Improving a minibinder against very short patch repair endonuclease

The surface covered by this binder was a broad patch of helices and loops, mixing exposed aromatic side chains with many charged ones. It belonged to very short patch repair endonuclease, a bacterial enzyme that nicks DNA at T:G mismatches.

Target sequence: MTDVVSSEKRSQMMSGIRSKNTGPEMIVRRELHARGFRYRLHAKELPGKPDLVFPRYRCVVMVHGCFWHGHDCHLFKLPGTRVDFWLAKINRNRQRDIEVREALQAQSWRVLEVWECDLRASKKFGYIPLVDRIENWICAEGT

The 85-residue starting minibinder: MDFSDFKTLDEAYDYFERNYPHFADILTREAVDELGFTLDELIAFIEFLAAYFERYEDVDNPDEISKDEVLYALRDFLKHFDGDY

Predicted starting complex, target first:
Amino acid sequence: MTDVVSSEKRSQMMSGIRSKNTGPEMIVRRELHARGFRYRLHAKELPGKPDLVFPRYRCVVMVHGCFWHGHDCHLFKLPGTRVDFWLAKINRNRQRDIEVREALQAQSWRVLEVWECDLRASKKFGYIPLVDRIENWICAEGT
Amino acid sequence: MDFSDFKTLDEAYDYFERNYPHFADILTREAVDELGFTLDELIAFIEFLAAYFERYEDVDNPDEISKDEVLYALRDFLKHFDGDY
Repeated sequence: MTDVVSSEKRSQMMSGIRSKNTGPEMIVRRELHARGFRYRLHAKELPGKPDLVFPRYRCVVMVHGCFWHGHDCHLFKLPGTRVDFWLAKINRNRQRDIEVREALQAQSWRVLEVWECDLRASKKFGYIPLVDRIENWICAEGT
Repeated sequence: MDFSDFKTLDEAYDYFERNYPHFADILTREAVDELGFTLDELIAFIEFLAAYFERYEDVDNPDEISKDEVLYALRDFLKHFDGDY
């Protein structure tokens, strides 16, 4: 009961803390759109509310922060205190990611994960390689 | 530093404001109250930020972080801290 009300109140309060966009993610979205892809954002009716939904290709793209999703990369570093506390939170998120992927796949969605480390590397080296990889994946329907 | 030694939200916020001023410009004391931050949540955010600045060479200075990056980190924390998304 209180958790449901708390979540709704927190969502309402977040309206006062605006975030225009994450520059890298927006650039990737704009490039895909310019290439002719059409997508829905944050489809609430799908498991995990995927960041990008491409109905024509029956696929979704999930944009994951490397810290919260425990990605094995240089951007994953646990806080120096309360390590067991933080590992428990990260492992719960990893388990949810597995459940979401399985639920989406059970509904015949293909799932691609795009990681924060890829986005930040693209800011440094250019976005075309990342967008090329995403396009190739979207279009590579198990031929 | 063991941030779990803070005993009150005011103590934790004073540390947060001093060390992460660009975050405190957005997550003001009033916003912390309106969002219903508990002491545990603010401590966790401080722990998250300390690790954040150790893992990003491009943003390893809390005094030079952009507003867009601040908003991203804040929303990312609030979205994921309880495991909901």

All structures, and every verdict on whether binding rose, fell or held, were computed rather than measured. Each candidate added mutations to the working design, meaning the best binder so far.

The first candidate was E69V+G83N. Binder Glu69 had formed a salt bridge with target Arg120, while Gly83 had only grazed target Arg96. Predicted binding strength was lower than for the working design. The new Asn83 rested against target Arg92, but Val69 hardly reached target Arg120, so the lost charge pair was a plausible cause.

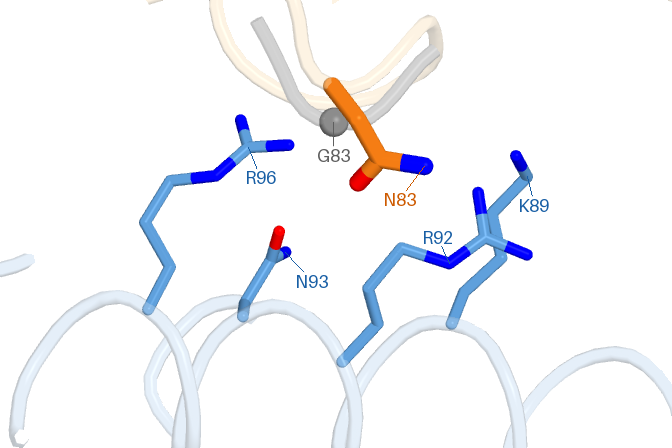
G83N near target Arg92 and Arg96, with the old side chain gray, the new one orange and target residues blue. The close-ups each come from a single predicted structure, whose polar contacts are dashed; the text follows the consensus of the predictions, so the two can differ.

Next came L35N+D40E+E54D+R55V. On the target, the leucine had touched Met13, the two acids had paired with Arg82 and Lys77, and the arginine had contacted Phe67 and Leu75. Predicted affinity was neither gained nor lost to any real extent, and the working design stayed. Binder Asp54 kept its salt bridge, whereas Glu40 did not. Packing of Asn35 against target Arg10, and of Val55 against target Leu75 and Lys77, may have offset the losses.

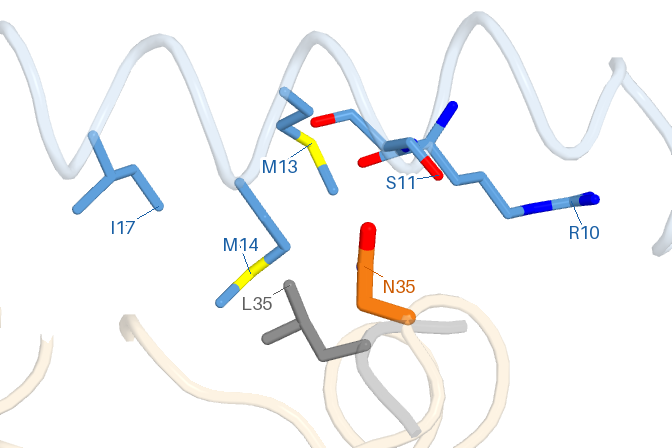
L35N beside target Arg10, Met13 and Met14.

M1L+F37W+F77R+F81Y changed two peripheral residues and two phenylalanines that lay against target Trp68. Binder Phe81 had also touched target Phe85, Trp86 and Lys89. Modelled engagement with the target faded sharply. No reliable binding arrangement emerged, so damage to this aromatic cluster was only a suspicion.

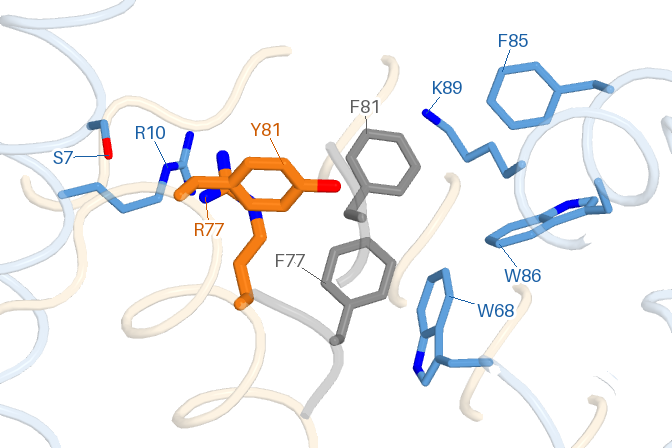
F81Y and F77R laid onto the earlier design's pose, near target Trp68, Phe85 and Trp86.

In F48I+Y72F+L74F+D76V, binder Phe48 had sat against target Phe67, Trp68 and Trp86, Leu74 against target Ile17, and Asp76 had hydrogen-bonded to target Trp68. Binder Tyr72 had made little contact. The computed effect on binding was severely detrimental. The complex could not be placed with confidence; removing the binder's Phe48 ring was one possible reason.

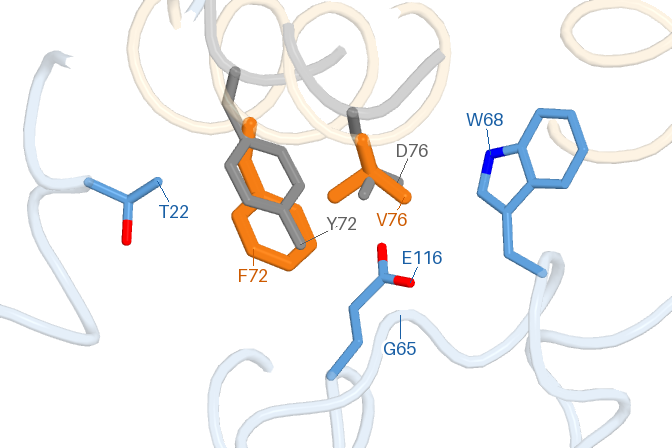
Y72F and D76V with target Thr22, Gly65, Trp68 and Glu116.

E47F+G83L replaced the marginal loop glycine and a helix 4 glutamate that had hydrogen-bonded to target Thr81 and Trp86 and paired with target Arg82. If tested, it was expected to come out far behind the working design. There was no dependable structure to inspect, though phenylalanine could have supplied none of those polar bonds.

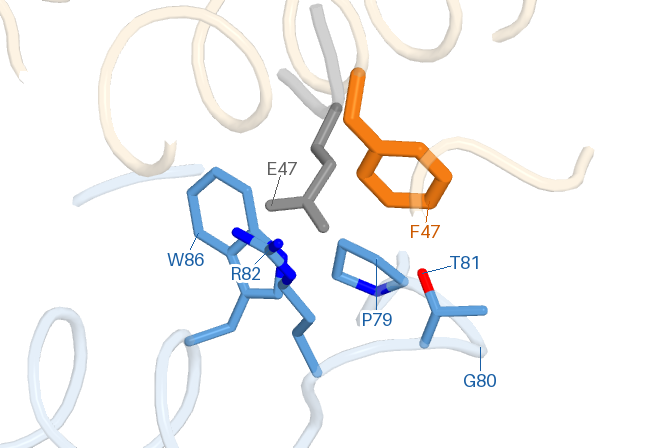
E47F among target Pro79, Thr81, Arg82 and Trp86.

I26V+E47Q was examined next, altering the same glutamate and a helix 2 isoleucine with no lasting target contact. Predicted binding was diminished. Binder Gln47 hydrogen-bonded to target Thr81, Arg82 and Trp86, but could not form the salt bridge. Since glutamine is nearly the same shape as glutamate, this suggested that the charge itself mattered.

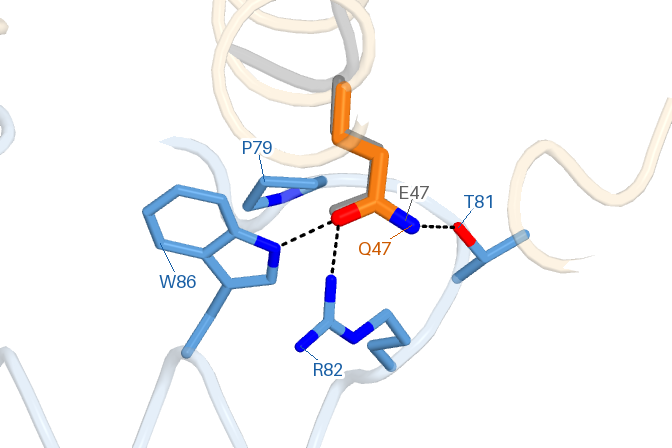
E47Q with target Thr81, Arg82 and Trp86.

In E41Q+A44F+Y72Q+D82Y, binder Glu41 had paired with target Arg10 and Ala44 had touched target Trp86; the other two had little or no contact. Binding strength seemed far lower in the prediction. Binder Phe44 reached target Arg82, Phe85 and Trp86, and Gln72 met target Thr22, but Gln41 disengaged. The missing salt bridge or the bulk at position 44 may have outweighed the added packing.

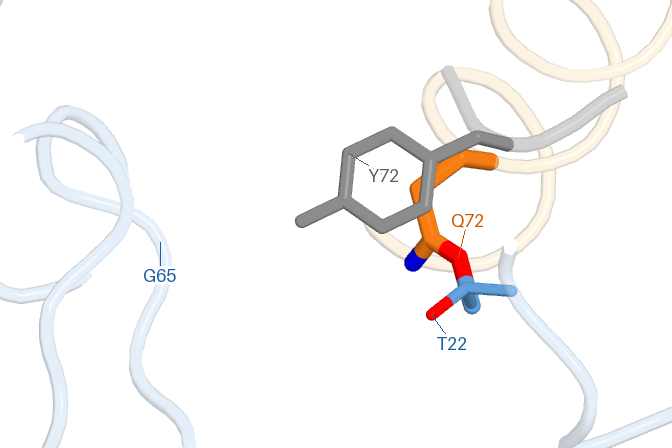
Y72Q next to target Thr22 and Gly65.

E34F+F37K+L71M+F81V altered three binder residues with scant target contact, plus Phe81 in the aromatic cluster. As a result, much of the predicted affinity was lost. No trustworthy complex was obtained, as with the earlier candidate that replaced binder Phe81, although neither isolated that mutation.

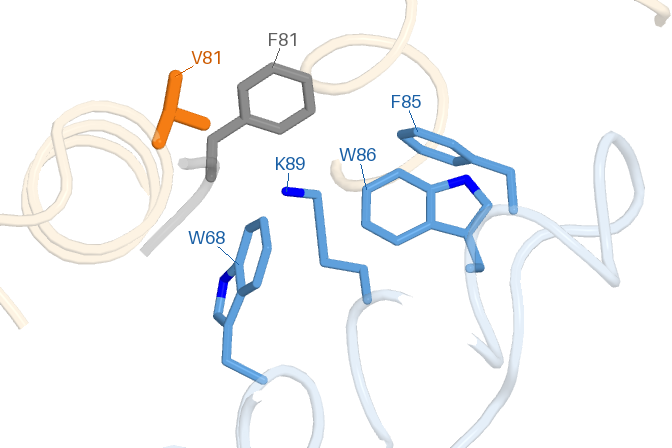
F81V facing target Trp68, Phe85, Trp86 and Lys89.

E34A+L35M changed neighbors in helix 3, where the glutamate had brushed target Met13 and the leucine had leaned on it. Modelled engagement remained about steady, and neither mutation was kept. Binder Met35 added packing and a backbone hydrogen bond to target Arg10, but Tyr85 lost its bond to target Asp97, perhaps cancelling the gain.

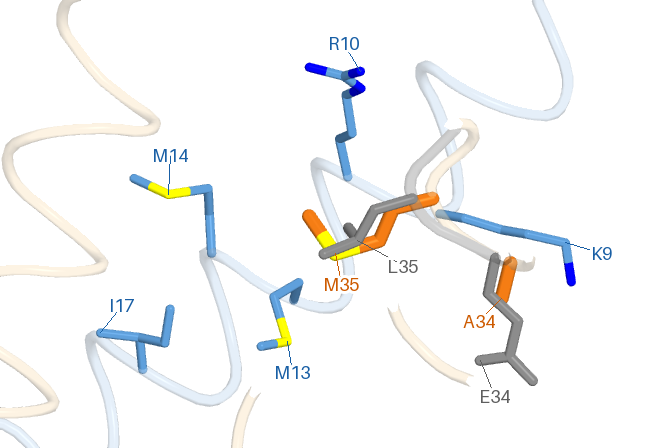
L35M and E34A near target Lys9, Arg10 and Met13.

L35M+A44S replaced that leucine on target Met13 together with the alanine on target Trp86. The predicted effect on binding was favorable, and this became the working design. Binder Met35 spread across target Lys9, Arg10 and Met13, while Ser44 stayed against target Trp86 and added a hydrogen bond to target Arg82. A small hydroxyl side chain plausibly suited that spot, although neither mutation was tried alone.

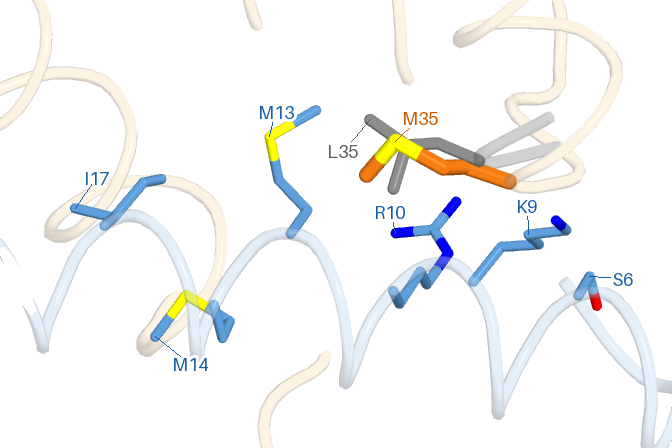
L35M alongside target Lys9, Arg10 and Met13.

In I26F+M35F+D76Q+H80N, binder Ile26 and Met35 had both touched target Met13, Asp76 and His80 had touched target Trp68, and the histidine had bonded to target His69. The candidate was expected to test about level with the working design, and was not adopted. Binder Phe26 and Gln76 made little contact, but Phe35 still covered target Lys9 and Met13. Binder Asn80 kept the histidine's contacts and added a backbone hydrogen bond to target Asn93, possibly compensating.

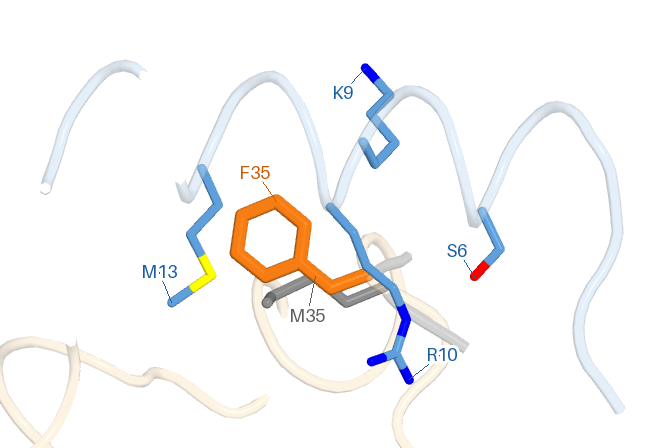
M35F with target Lys9, Arg10 and Met13.

L71E+H80N was examined next. In helix 5, the leucine had lain against target Ile17 and Lys20, and the histidine against target Trp68 and His69. Computed binding was diminished. Binder Glu71 retained only target Ile17, and Asn80 only target Trp68. A carboxylate beside a hydrophobic residue, with no positive partner in this model, may have been costly.

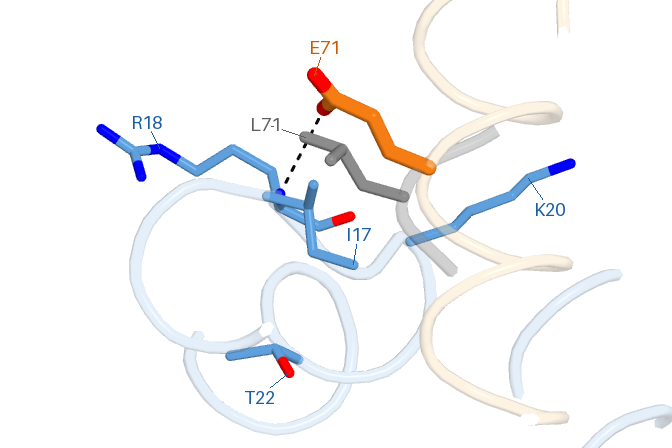
L71E near target Ile17 and Lys20.

M1F+L78N+F81P+Y85F involved the binder's peripheral Met1, Leu78 on target Met14, Phe81 in the aromatic cluster, and Tyr85, which had bonded to target Asp97. Predicted binding strength was far lower than for the working design. The binder shifted, its Pro81 lost contact, and its Phe85 lacked the hydroxyl for that bond. Proline probably disturbed the end of helix 5 as well as removing a ring.

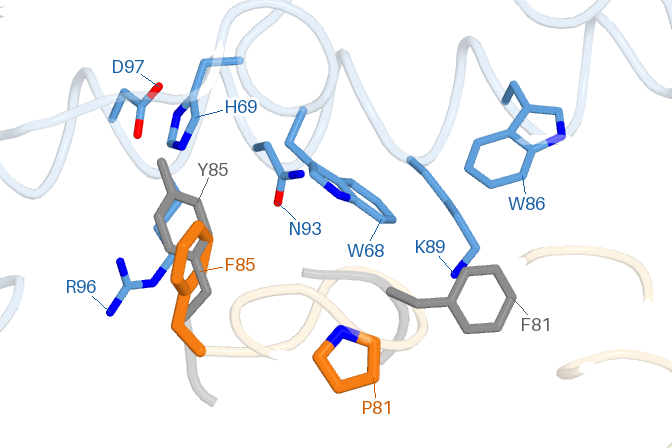
Y85F and F81P with target Trp68, Trp86, Arg96 and Asp97.

In I43T+E47D+A51R+D84N, binder Glu47 had held target Thr81, Arg82 and Trp86, and Ala51 had touched target Pro79; the others were marginal. As a result, computed affinity fell steeply. Binder Arg51 still met target Pro79, but Asp47 kept only the salt bridge, and Phe48 left target Trp86. The shorter acid may have disturbed the fit around that tryptophan.

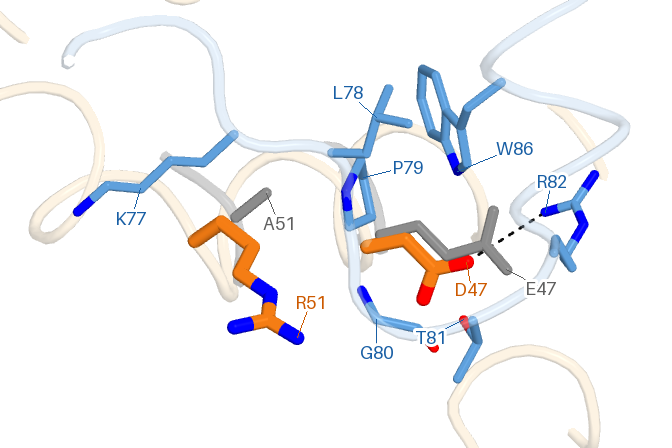
E47D and A51R near target Pro79, Thr81, Arg82 and Trp86.

G36Y+D76L+H80I+D82Y replaced two loop residues with little contact and two polar residues on target Trp68. Engagement was predicted to fade greatly. All four new side chains found packing, including binder Tyr82 on target Arg10 and Met14, though the hydrogen bond to target His69 and some packing on target Lys9 and Met13 disappeared. The contacts did not readily explain so large a drop.

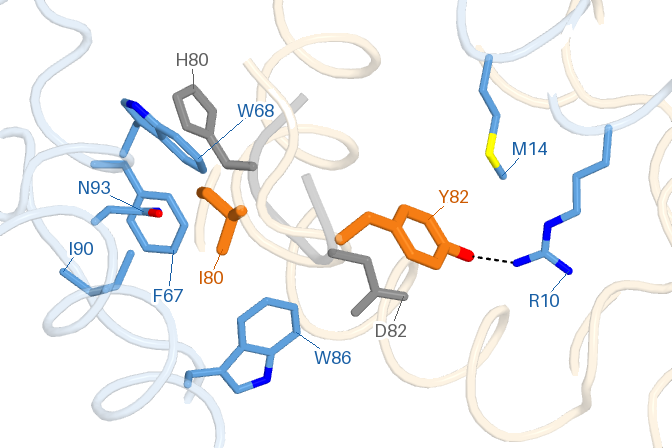
H80I and D82Y with target Arg10, Met14 and Trp68.

In Y52E+L74W+D76Y+F77R, binder Tyr52 had skimmed target Arg120, Leu74 had touched target Ile17, and the other two had rested on target Trp68. The modelled effect was strongly detrimental. No credible complex was found; crowding along helix 5 or the loss of binder Phe77 could have been responsible.

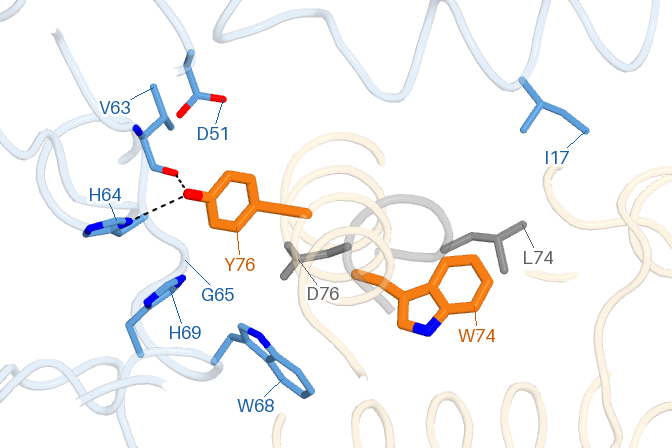
D76Y and L74W near target Ile17, Gly65 and Trp68.

I43R+Y72W replaced an isoleucine at the fringe of target Arg82 and a tyrosine that had touched target Pro24 and hydrogen-bonded to target Glu116. In a test, it was expected to trail the working design. Binder Arg43 stayed marginal, while Trp72 packed widely, including on target Thr22, Val63 and Glu116. However, binder positions 72 and 56 both lost hydrogen bonds to that glutamate, which extra packing perhaps could not repay.

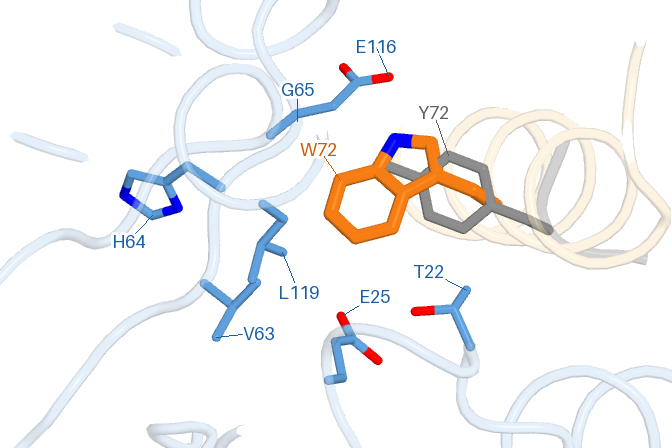
Y72W among target Thr22, Glu25, Val63 and Glu116.

E47D+R55I+D84Q+Y85M was examined next. It changed the glutamate on target Arg82, the arginine on target Phe67, Leu75 and Lys77, a free aspartate, and the tyrosine bonded to target Asp97. Predicted binding was greatly diminished. This time binder Asp47 kept the polar bonds, yet Phe48 again left target Trp86, and Met85 made no lasting contact. Either loss could have contributed.

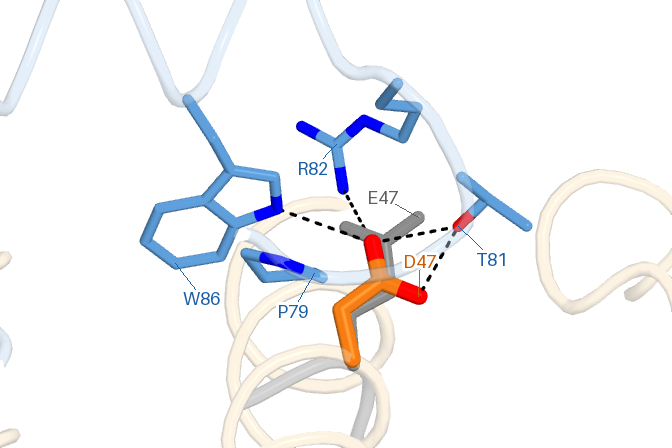
E47D beside target Pro79, Thr81, Arg82 and Trp86.

In R55A+L71E+D76E+H80N, the arginine had contacted target Phe67, Leu75 and Lys77, the leucine target Ile17 and Lys20, and the other two target Trp68, with the histidine also bonding to target His69. Predicted binding strength was higher, and this became the working design. Binder Ala55 still touched target Leu75 and Lys77, Asn80 stayed on target Trp68, and Glu76 made little contact. Binder Glu71 now formed a salt bridge with target Lys20, and Tyr52 hydrogen-bonded to target Glu116 and Arg120, though binder Tyr56 and Tyr72 lost their bonds to that glutamate. Because L71E+H80N had done worse by itself, R55A, D76E or both made the difference, perhaps by letting the helices settle differently.

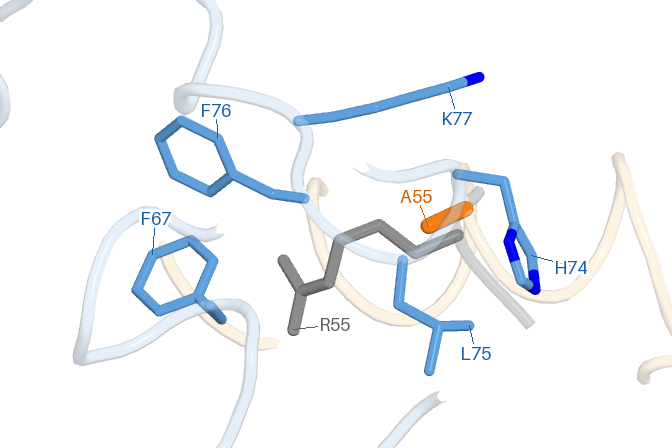
R55A near target Phe67, Leu75 and Lys77.

That candidate was the best overall, carrying L35M+A44S+R55A+L71E+D76E+H80N, and it was predicted to bind far better than the starting design.

Final sequence: MDFSDFKTLDEAYDYFERNYPHFADILTREAVDEMGFTLDELISFIEFLAAYFEAYEDVDNPDEISKDEVEYALREFLKNFDGDY

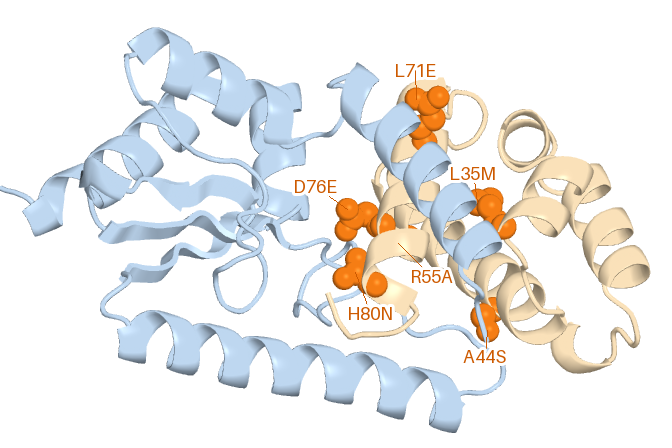
The whole final complex, with the target pale blue, the binder pale orange and side chains that differ from the start as orange spheres.

The predictions favored an interface carried by helices 4 and 5, with binder phenylalanines 48, 77 and 81 gathered around target Trp68, and 48 and 81 also reaching target Trp86. Beside that core, they favored glutamate at binder position 47 for target Thr81, Arg82 and Trp86, a small residue such as serine at 44, and tyrosine at 85 for target Asp97. Hydrophobic side chains at binder positions 35, 74 and 78 covered target Met13 and its neighbors. Around the rim, binder acids at 41, 69 and 71 paired with target Arg10, Arg120 and Lys20, while position 55 could be small.

The changes to avoid, on these predictions, were replacing the core phenylalanines, neutralizing or shortening binder Glu47, and trading polar bonds for hydrophobic bulk. Most of that evidence came from combined mutations, and context mattered: glutamate at binder position 71 was favored only in the combination where it paired with target Lys20.